# Mutations in a nanobody designed against a PepSY domain-containing protein

Target, a PepSY domain-containing protein from Xanthomonadaceae: MKSLCAGAALGLAVAAAPAAADPSNKWRIEISSDADSAGTIVFELLPVGGEPIAVAVQVPDETDENDVADLIRDTMEAQLAGRYSVEVDDGEDVLVKKLDGAADFDLRVRESTVADLGINLDRE

Starting nanobody (VHH): EVQLVESGGGLVQAGGSLGLSCSASGLDLKHSNGGWYRQAPGKQREFVARIYSMGMTIYADTVKGRFTISRDNAKNTVYLQMNSLKPEDTAVYYCSSNRKKRQQYWGQGTLVTVSS

Structure prediction before any mutation:
């Protein structure tokens, strides 16, 4: 019995991307705890009039909050260089700013599998 | 006092390889993150690579697959091996390190020139 159909062909039908709900030229990501498990944080950046950009951040087990901020900063900067400026402020805050000519953007955590990690997003 | 000293910069032809070193004094790299940034003339400083104290590495997309960051804790040194160099890699390369997020340290930089 061939139970394996090519079901992957329909798993990619995604509803139209949402419009940016609360766009800004700058967002702050605040990390308030250590990572208590390994996992992935997926941020979604949605420029006004553009397509969503997913940034998946790999976080090892027992990563302290300072290193989580650095991982987020480095991962975003690695993927978004030339379009966004990403820097760490105050040790555990990550500032994401659009560069000149880019549209304002919405930012959210689409999902996280990192146990007990405190993340807050604040538009600026 | 903390000092980071880069070495290994120079002139290299496109397609060539070059290894950079960053020797640290006044801090212990096995408990710190080590990183490399670069700045081309007239451009903002850009991230190149980081190695975290627990061993994870992250690379800028523009260098992924060509550059390798590593560390030798016994020598208190961070390395950047640069392969398949392109003229676009021409920049002053800076070593950085941070213990606790409020104390980030920088070297003076080493110039890498990639001729076509």

The site centered on an acid-rich helical stretch of the target, from Asn66 to Gln79, bordered by Gln58 and Pro60 on one side and Val88 and Gly91 on another. The starting nanobody met it with its three complementarity-determining regions (CDRs) and part of its framework. Residues are numbered sequentially along each chain, without an antibody scheme.

All structures and changes in binding were computed by a model that assessed predicted interfaces, and none was measured. Each round made one mutation in the current lead, the best design up to that point, and was compared with it.

## Round 1: R50K

Replacing CDR2 Arg50 with lysine weakened the modelled interaction, and the starting design remained the lead. The arginine had rested against target Asp74 and formed a salt bridge with it, despite the like charge of target Arg73 nearby. The lysine variant could not be placed reliably. Since the charge was preserved, arginine's reach or broad guanidinium group probably mattered.

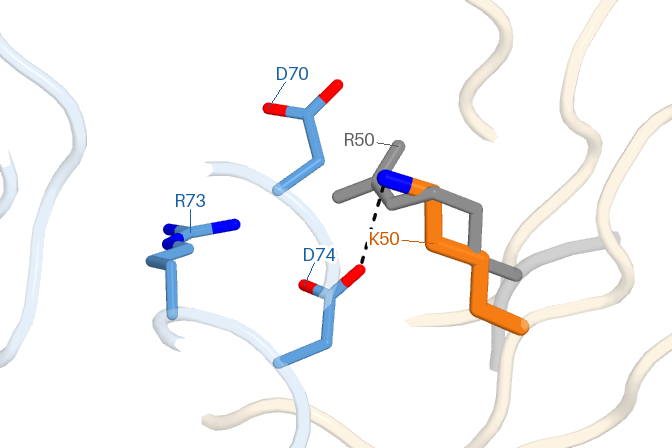
R50K near target Asp70, Arg73 and Asp74, with the old side chain gray, the new one orange and target residues blue. Throughout, dashed lines are the polar contacts of just the one model drawn; only those that persist from model to model count as bonds in the text.

## Round 2: N98D

With aspartate in place of CDR3 Asn98, the nanobody was far more likely to bind, by the model, and became the current lead. The contacts did not explain this. A hydrogen bond to target Asp70 gave way to a close pairing of negative charges, and binder Arg102 came near the similarly charged target Arg73. One untested possibility was that the aspartate helped organize the strongly basic loop that followed it.

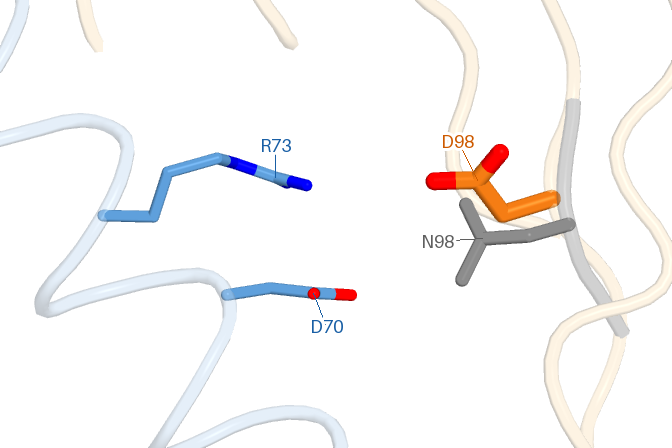
N98D with target Asp70 and Arg73.

## Round 3: K100S

The modelled interaction became much weaker when CDR3 Lys100 was changed to serine, so the mutation was dropped. The lysine had only grazed target Asp64 and Asn66, yet without it no dependable binding arrangement emerged. Its positive charge may have favored this acidic surface even without close contact.

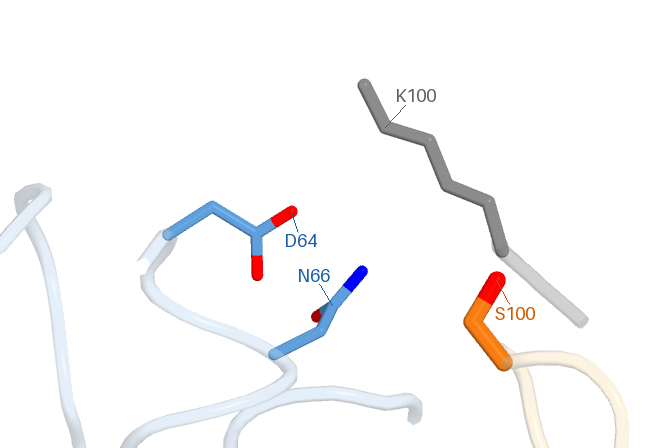
K100S beside target Asp64 and Asn66.

## Round 4: Y52W

Tryptophan at CDR2 position 52 made binding much less likely, by the model, and was not kept. Tyr52 had lain against target Asp70 and Leu71, hydrogen bonding to their backbone and to Asp74. The variant's position on the target was uncertain. Its larger ring, lacking a hydroxyl, presumably could not reproduce that combination of fit and bonding.

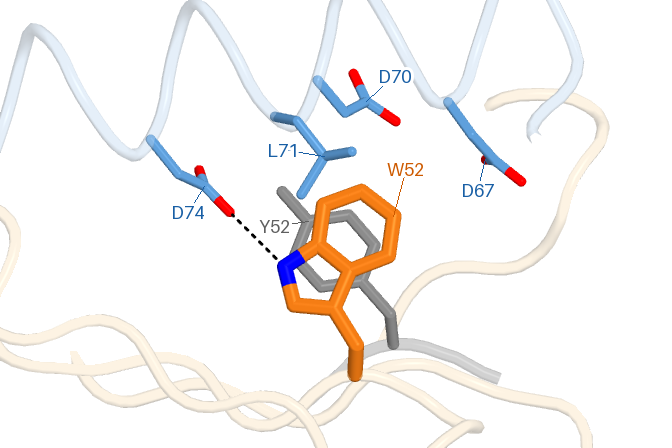
Y52W with target Asp67, Asp70, Leu71 and Asp74.

## Round 5: R102S

Shortening CDR3 Arg102 to serine greatly weakened the modelled interaction, leaving the lead unchanged. Although close to target Arg73, the arginine had formed a salt bridge with Asp70 and leaned on Val88 and Gly91. The variant gave no trustworthy complex, plausibly because serine had neither the charge nor the length to link these parts of the target.

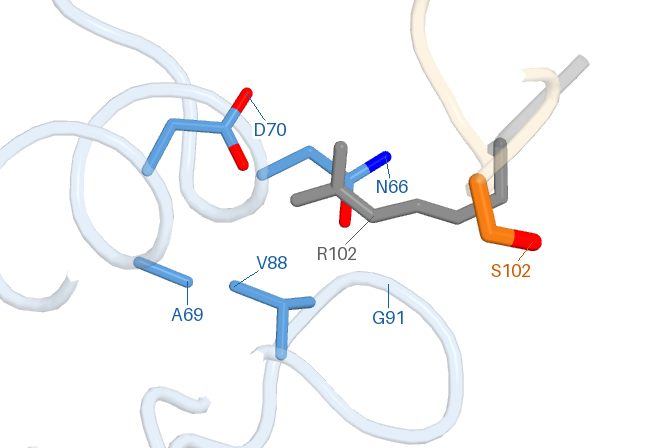
R102S among target Asn66, Ala69, Asp70, Val88 and Gly91.

## Round 6: Y59W

Exchanging CDR2 Tyr59 for tryptophan left the nanobody far less likely to bind, by the model, and the tyrosine stayed. It had made only glancing contact with target Ala78, which hardly explained why the variant could not be positioned with confidence. The bulkier ring may have disturbed the nanobody's own structure.

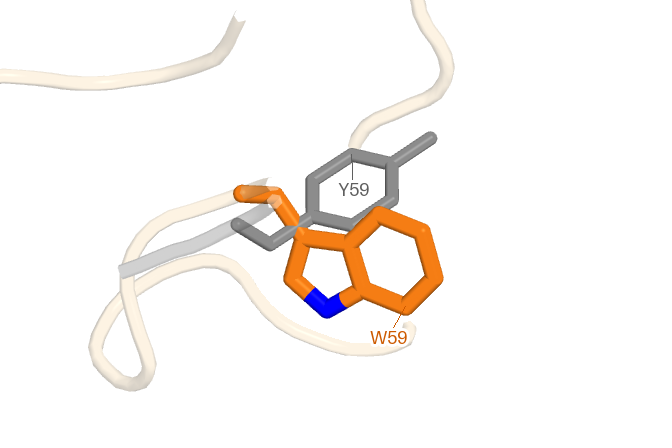
Y59W, with no target residue close enough to be drawn.

## Round 7: T57I

The modelled interaction grew stronger with isoleucine in place of CDR2 Thr57, and this mutation joined N98D in the current lead. Neither side chain touched the target consistently. Elsewhere, framework Phe47 gained contact with target Ala78, while binder Arg102 lost contact with Val88. The benefit was probably indirect, perhaps through support for the neighboring interface residues Met56 and Ile58.

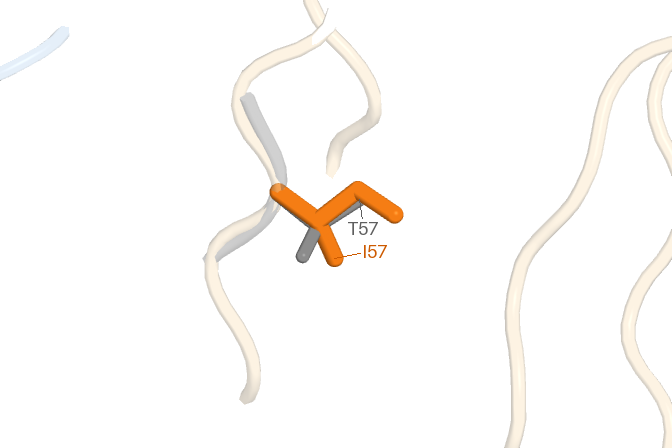
T57I, with no target residue near enough to be shown.

## Round 8: I58V

Trimming CDR2 Ile58 to valine made the modelled interaction much weaker, and the lead kept isoleucine. Ile58 had touched both target Leu71 and Asp74, whereas valine, one carbon smaller, reached only Asp74. Binder Lys100 gained a salt bridge to target Asp64 and Arg102 a hydrogen bond to the Asn66 backbone, but these apparently could not replace the hydrophobic contact with Leu71.

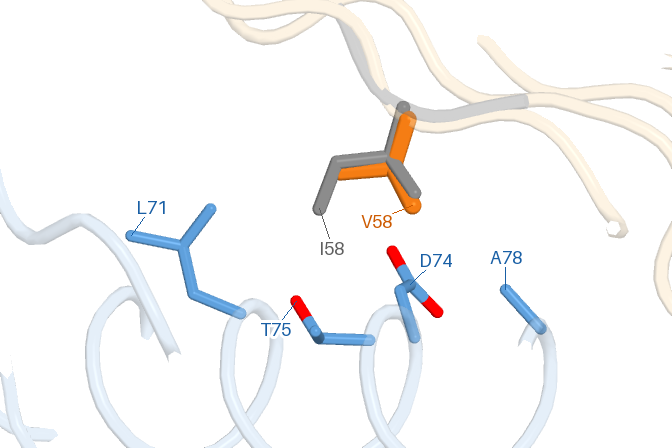
I58V with target Leu71, Asp74, Thr75 and Ala78.

## Round 9: R50H

By the model, histidine at binder position 50 made binding far less likely, and it was rejected. It still lay against target Asp74, but a hydrogen bond replaced the salt bridge. Neither relief from the nearby charge of target Arg73 nor a new salt bridge between binder Lys100 and target Asp64 compensated. Together with R50K, this suggested a need for both the charge and the shape of arginine.

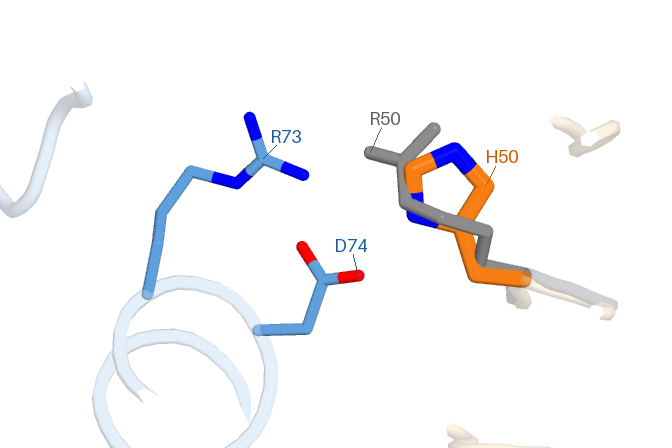
R50H beside target Arg73 and Asp74.

## Round 10: M56I

Changing CDR2 Met56 to isoleucine weakened the modelled interaction and was not carried forward. Both side chains covered target Gln58, Pro60 and Leu71, so these contacts did not account for the difference. Binder Arg102 gained a hydrogen bond to the target Asn66 backbone, while Phe47 lost contact with Ala78. Flexible methionine may have fitted the patch better than a branched residue.

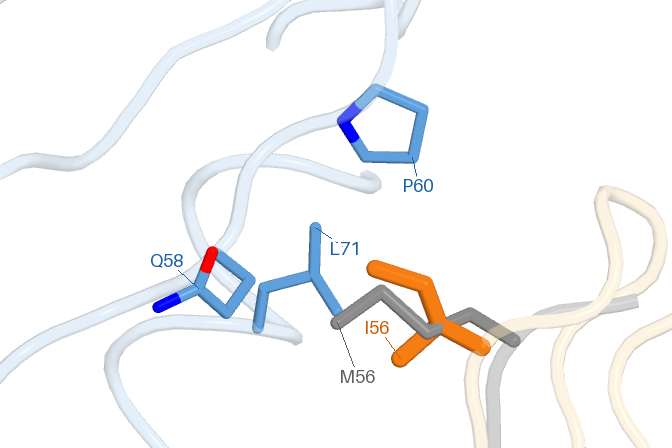
M56I against target Gln58, Pro60 and Leu71.

## Round 11: I58W

A much weaker modelled interaction followed the enlargement of binder Ile58 to tryptophan, and the lead stood. The isoleucine had fitted against target Leu71 and Asp74, while the variant had no well-defined placement. With valine also disfavored, the space seemed to suit a hydrophobic side chain within a narrow size range.

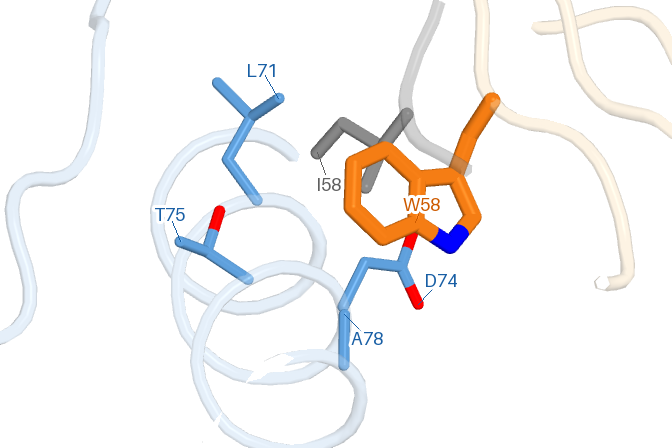
I58W near target Leu71, Asp74, Thr75 and Ala78.

## Round 12: Y52N

Asparagine in place of binder Tyr52 left the design much less likely to bind, by the model, and was discarded. No credible complex was obtained. Asparagine can form hydrogen bonds, but it was probably too short to reach tyrosine's partners, and it offered no ring to lay over target Asp70 and Leu71.

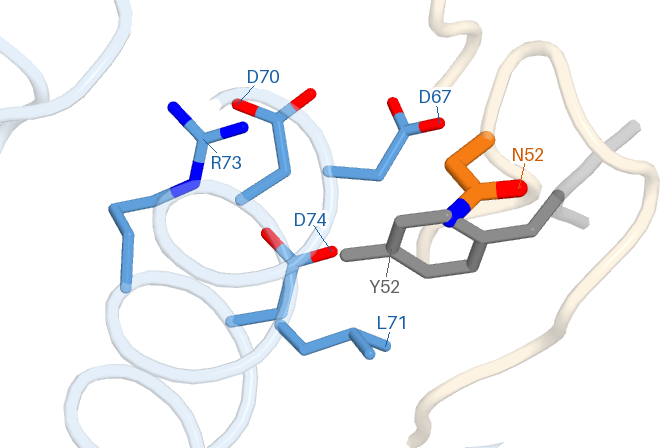
Y52N with target Asp67, Asp70, Leu71, Arg73 and Asp74.

## Round 13: M54I

The modelled interaction weakened sharply when CDR2 Met54 became isoleucine, so methionine was retained. Contact with target Pro60 persisted, and binder Arg102 regained Val88, leaving the loss unexplained by the contacts. Branching next to the backbone may have suited this part of the loop poorly.

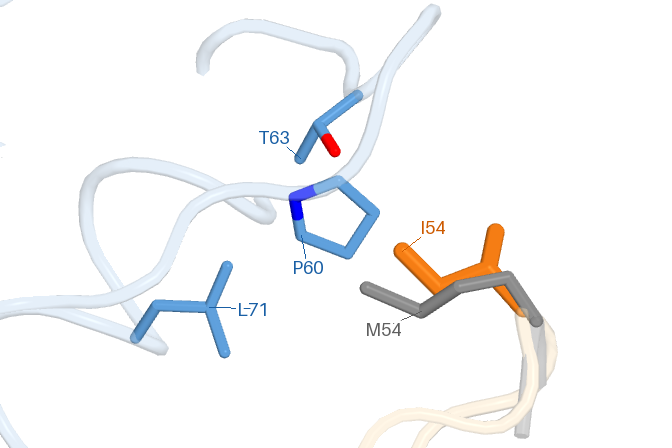
M54I near target Pro60, Thr63 and Leu71.

## Round 14: R99L

Substituting leucine for CDR3 Arg99 made the nanobody more likely to bind, by the model, and the new lead carried N98D, T57I and R99L. Neither residue made lasting contact with the target. Binder Arg102 gained a hydrogen bond to the target Asn66 backbone, and Phe47 lost contact with Ala78. The same exchange had accompanied the unfavorable M56I, so it was no sufficient explanation. Leucine may instead have helped shape the loop.

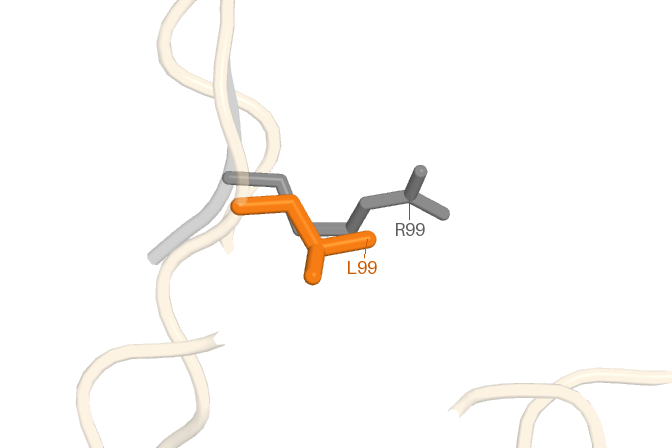
R99L, with no target residue within drawing range.

## Round 15: Y52W

Tried again in the updated lead, tryptophan at binder position 52 weakened the modelled interaction and was set aside. This time it lay against target Asp67, Asp70 and Leu71 and kept a hydrogen bond to Asp74, but tyrosine's bonds to the backbone disappeared. Binder Phe47 regained target Ala78, and Lys100 formed a salt bridge with Asp67. However, binder Asn33 lost its hydrogen bond to Asp67, Ile58 parted from Leu71, and Asp61 no longer rested against Ala78. The larger ring appeared to fit at its neighbors' expense.

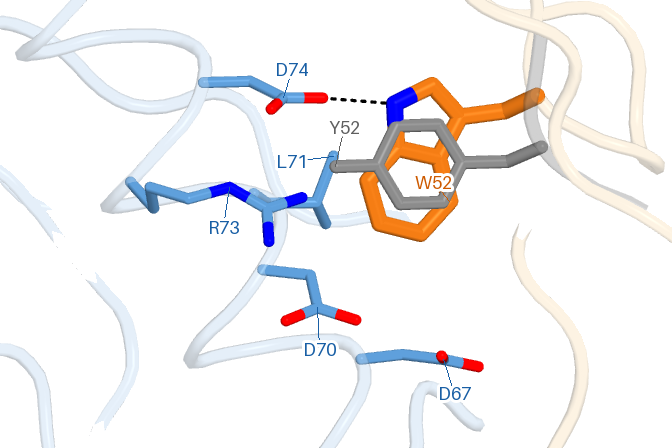
Y52W in the updated lead, with target Asp67, Asp70, Leu71, Arg73 and Asp74.

## Round 16: Y59K

The modelled interaction was essentially unchanged with lysine in place of binder Tyr59, and the current lead was kept. Like tyrosine, lysine only brushed target Ala78. An aromatic ring thus seemed unnecessary here, and the earlier result with tryptophan more likely reflected its bulk or shape.

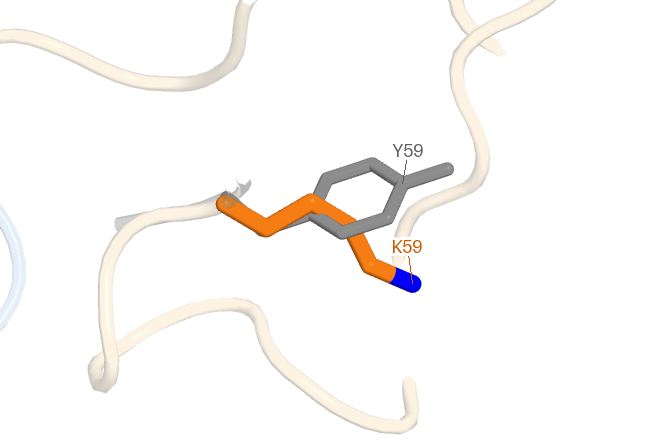
Y59K, with no target residue close enough to appear.

## Round 17: Y52M

With methionine at binder position 52, the design was far less likely to bind, by the model, and tyrosine remained. Methionine touched target Asp67 and Leu71 but gave up the contact with Asp70 and all of tyrosine's hydrogen bonds. Nonpolar contact alone appeared insufficient at this partly polar spot.

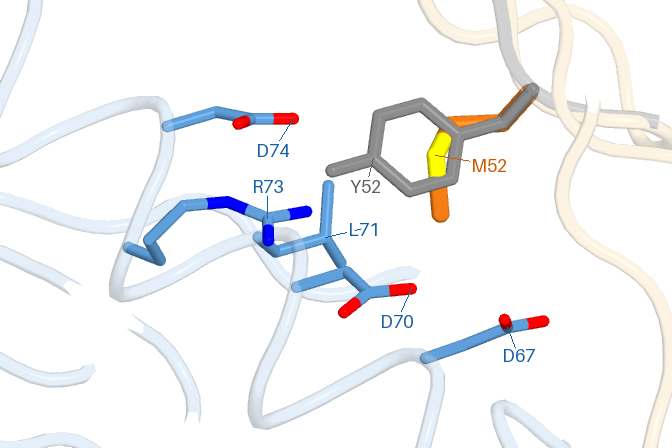
Y52M among target Asp67, Asp70, Leu71, Arg73 and Asp74.

## Round 18: M54N

Converting binder Met54 to asparagine made the modelled interaction much weaker, and the mutation was not adopted. The shorter, polar side chain scarcely reached target Pro60. Binder Asp61 also stopped resting against target Ala78, although Asp98 gained a salt bridge with Arg73. Taken with M54I, this pointed to a preference for a long, unbranched, nonpolar residue.

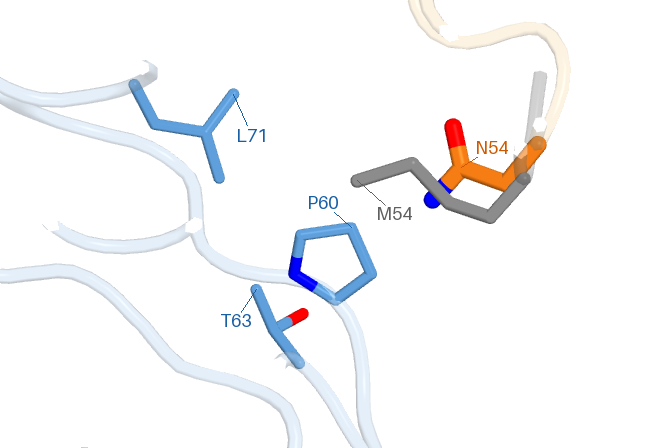
M54N beside target Pro60, Thr63 and Leu71.

## Round 19: Y52R

Arginine at binder position 52 made binding much less likely, by the model, and did not displace the lead. It formed salt bridges with target Asp70 and Asp74, but tyrosine's backbone hydrogen bonds and contact with Leu71 were lost, and the nanobody shifted. Binder Tyr37 now hydrogen bonded to target Glu77, and Gln44 met target Leu99 and the Asp100 backbone. Meanwhile, binder Asn33 lost its bond to Asp67, and Phe47 and Arg50 no longer lay against Asp74. Matching charges evidently did not make up for the lost fit.

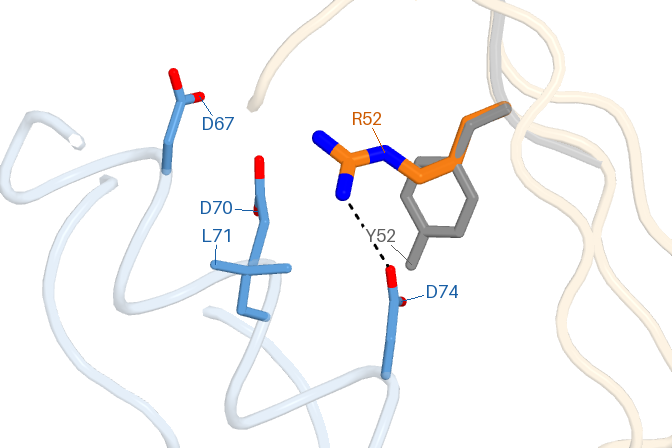
Y52R with target Asp67, Asp70, Leu71 and Asp74, the old binder overlaid on the new pose.

## The final design

The best design was the lead from round 14, carrying T57I, N98D and R99L. Its modelled interaction was much stronger than that of the starting nanobody, and its interface was predicted with confidence.

Final sequence: EVQLVESGGGLVQAGGSLGLSCSASGLDLKHSNGGWYRQAPGKQREFVARIYSMGMIIYADTVKGRFTISRDNAKNTVYLQMNSLKPEDTAVYYCSSDLKKRQQYWGQGTLVTVSS

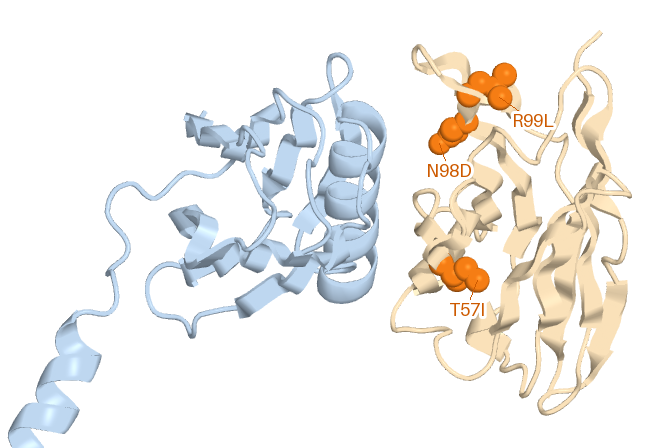
The final complex, with the target pale blue, the binder pale orange and side chains that differ from the start as orange spheres.

## What the predictions favored against this target

The predictions favored a closely fitted CDR2 over the target helix. Binder position 52 called for tyrosine, combining ring contact at target Asp70 and Leu71 with hydrogen bonds to their backbone and to Asp74. Position 50 called for arginine opposite Asp74, and position 58 for isoleucine reaching Leu71. Flexible methionines were preferred at 54, over Pro60, and at 56, over Gln58, Pro60 and Leu71. Binder Asn33, Phe47 and Asp61 added contacts along the helix but were never varied.

In CDR3, the model favored Arg102, paired with target Asp70, and Lys100 near the acidic edge of the site. It also preferred Asp98, despite the neighboring target Asp70, and the hydrophobic Ile57 and Leu99, which probably acted indirectly.

The changes to avoid, by these predictions, were tryptophan at 52, 58 or 59, a smaller residue at 58, isoleucine for either interface methionine, asparagine at 54, and serine at 100 or 102. Even against this acidic site, the model did not favor trading the fit of Tyr52 for extra salt bridges.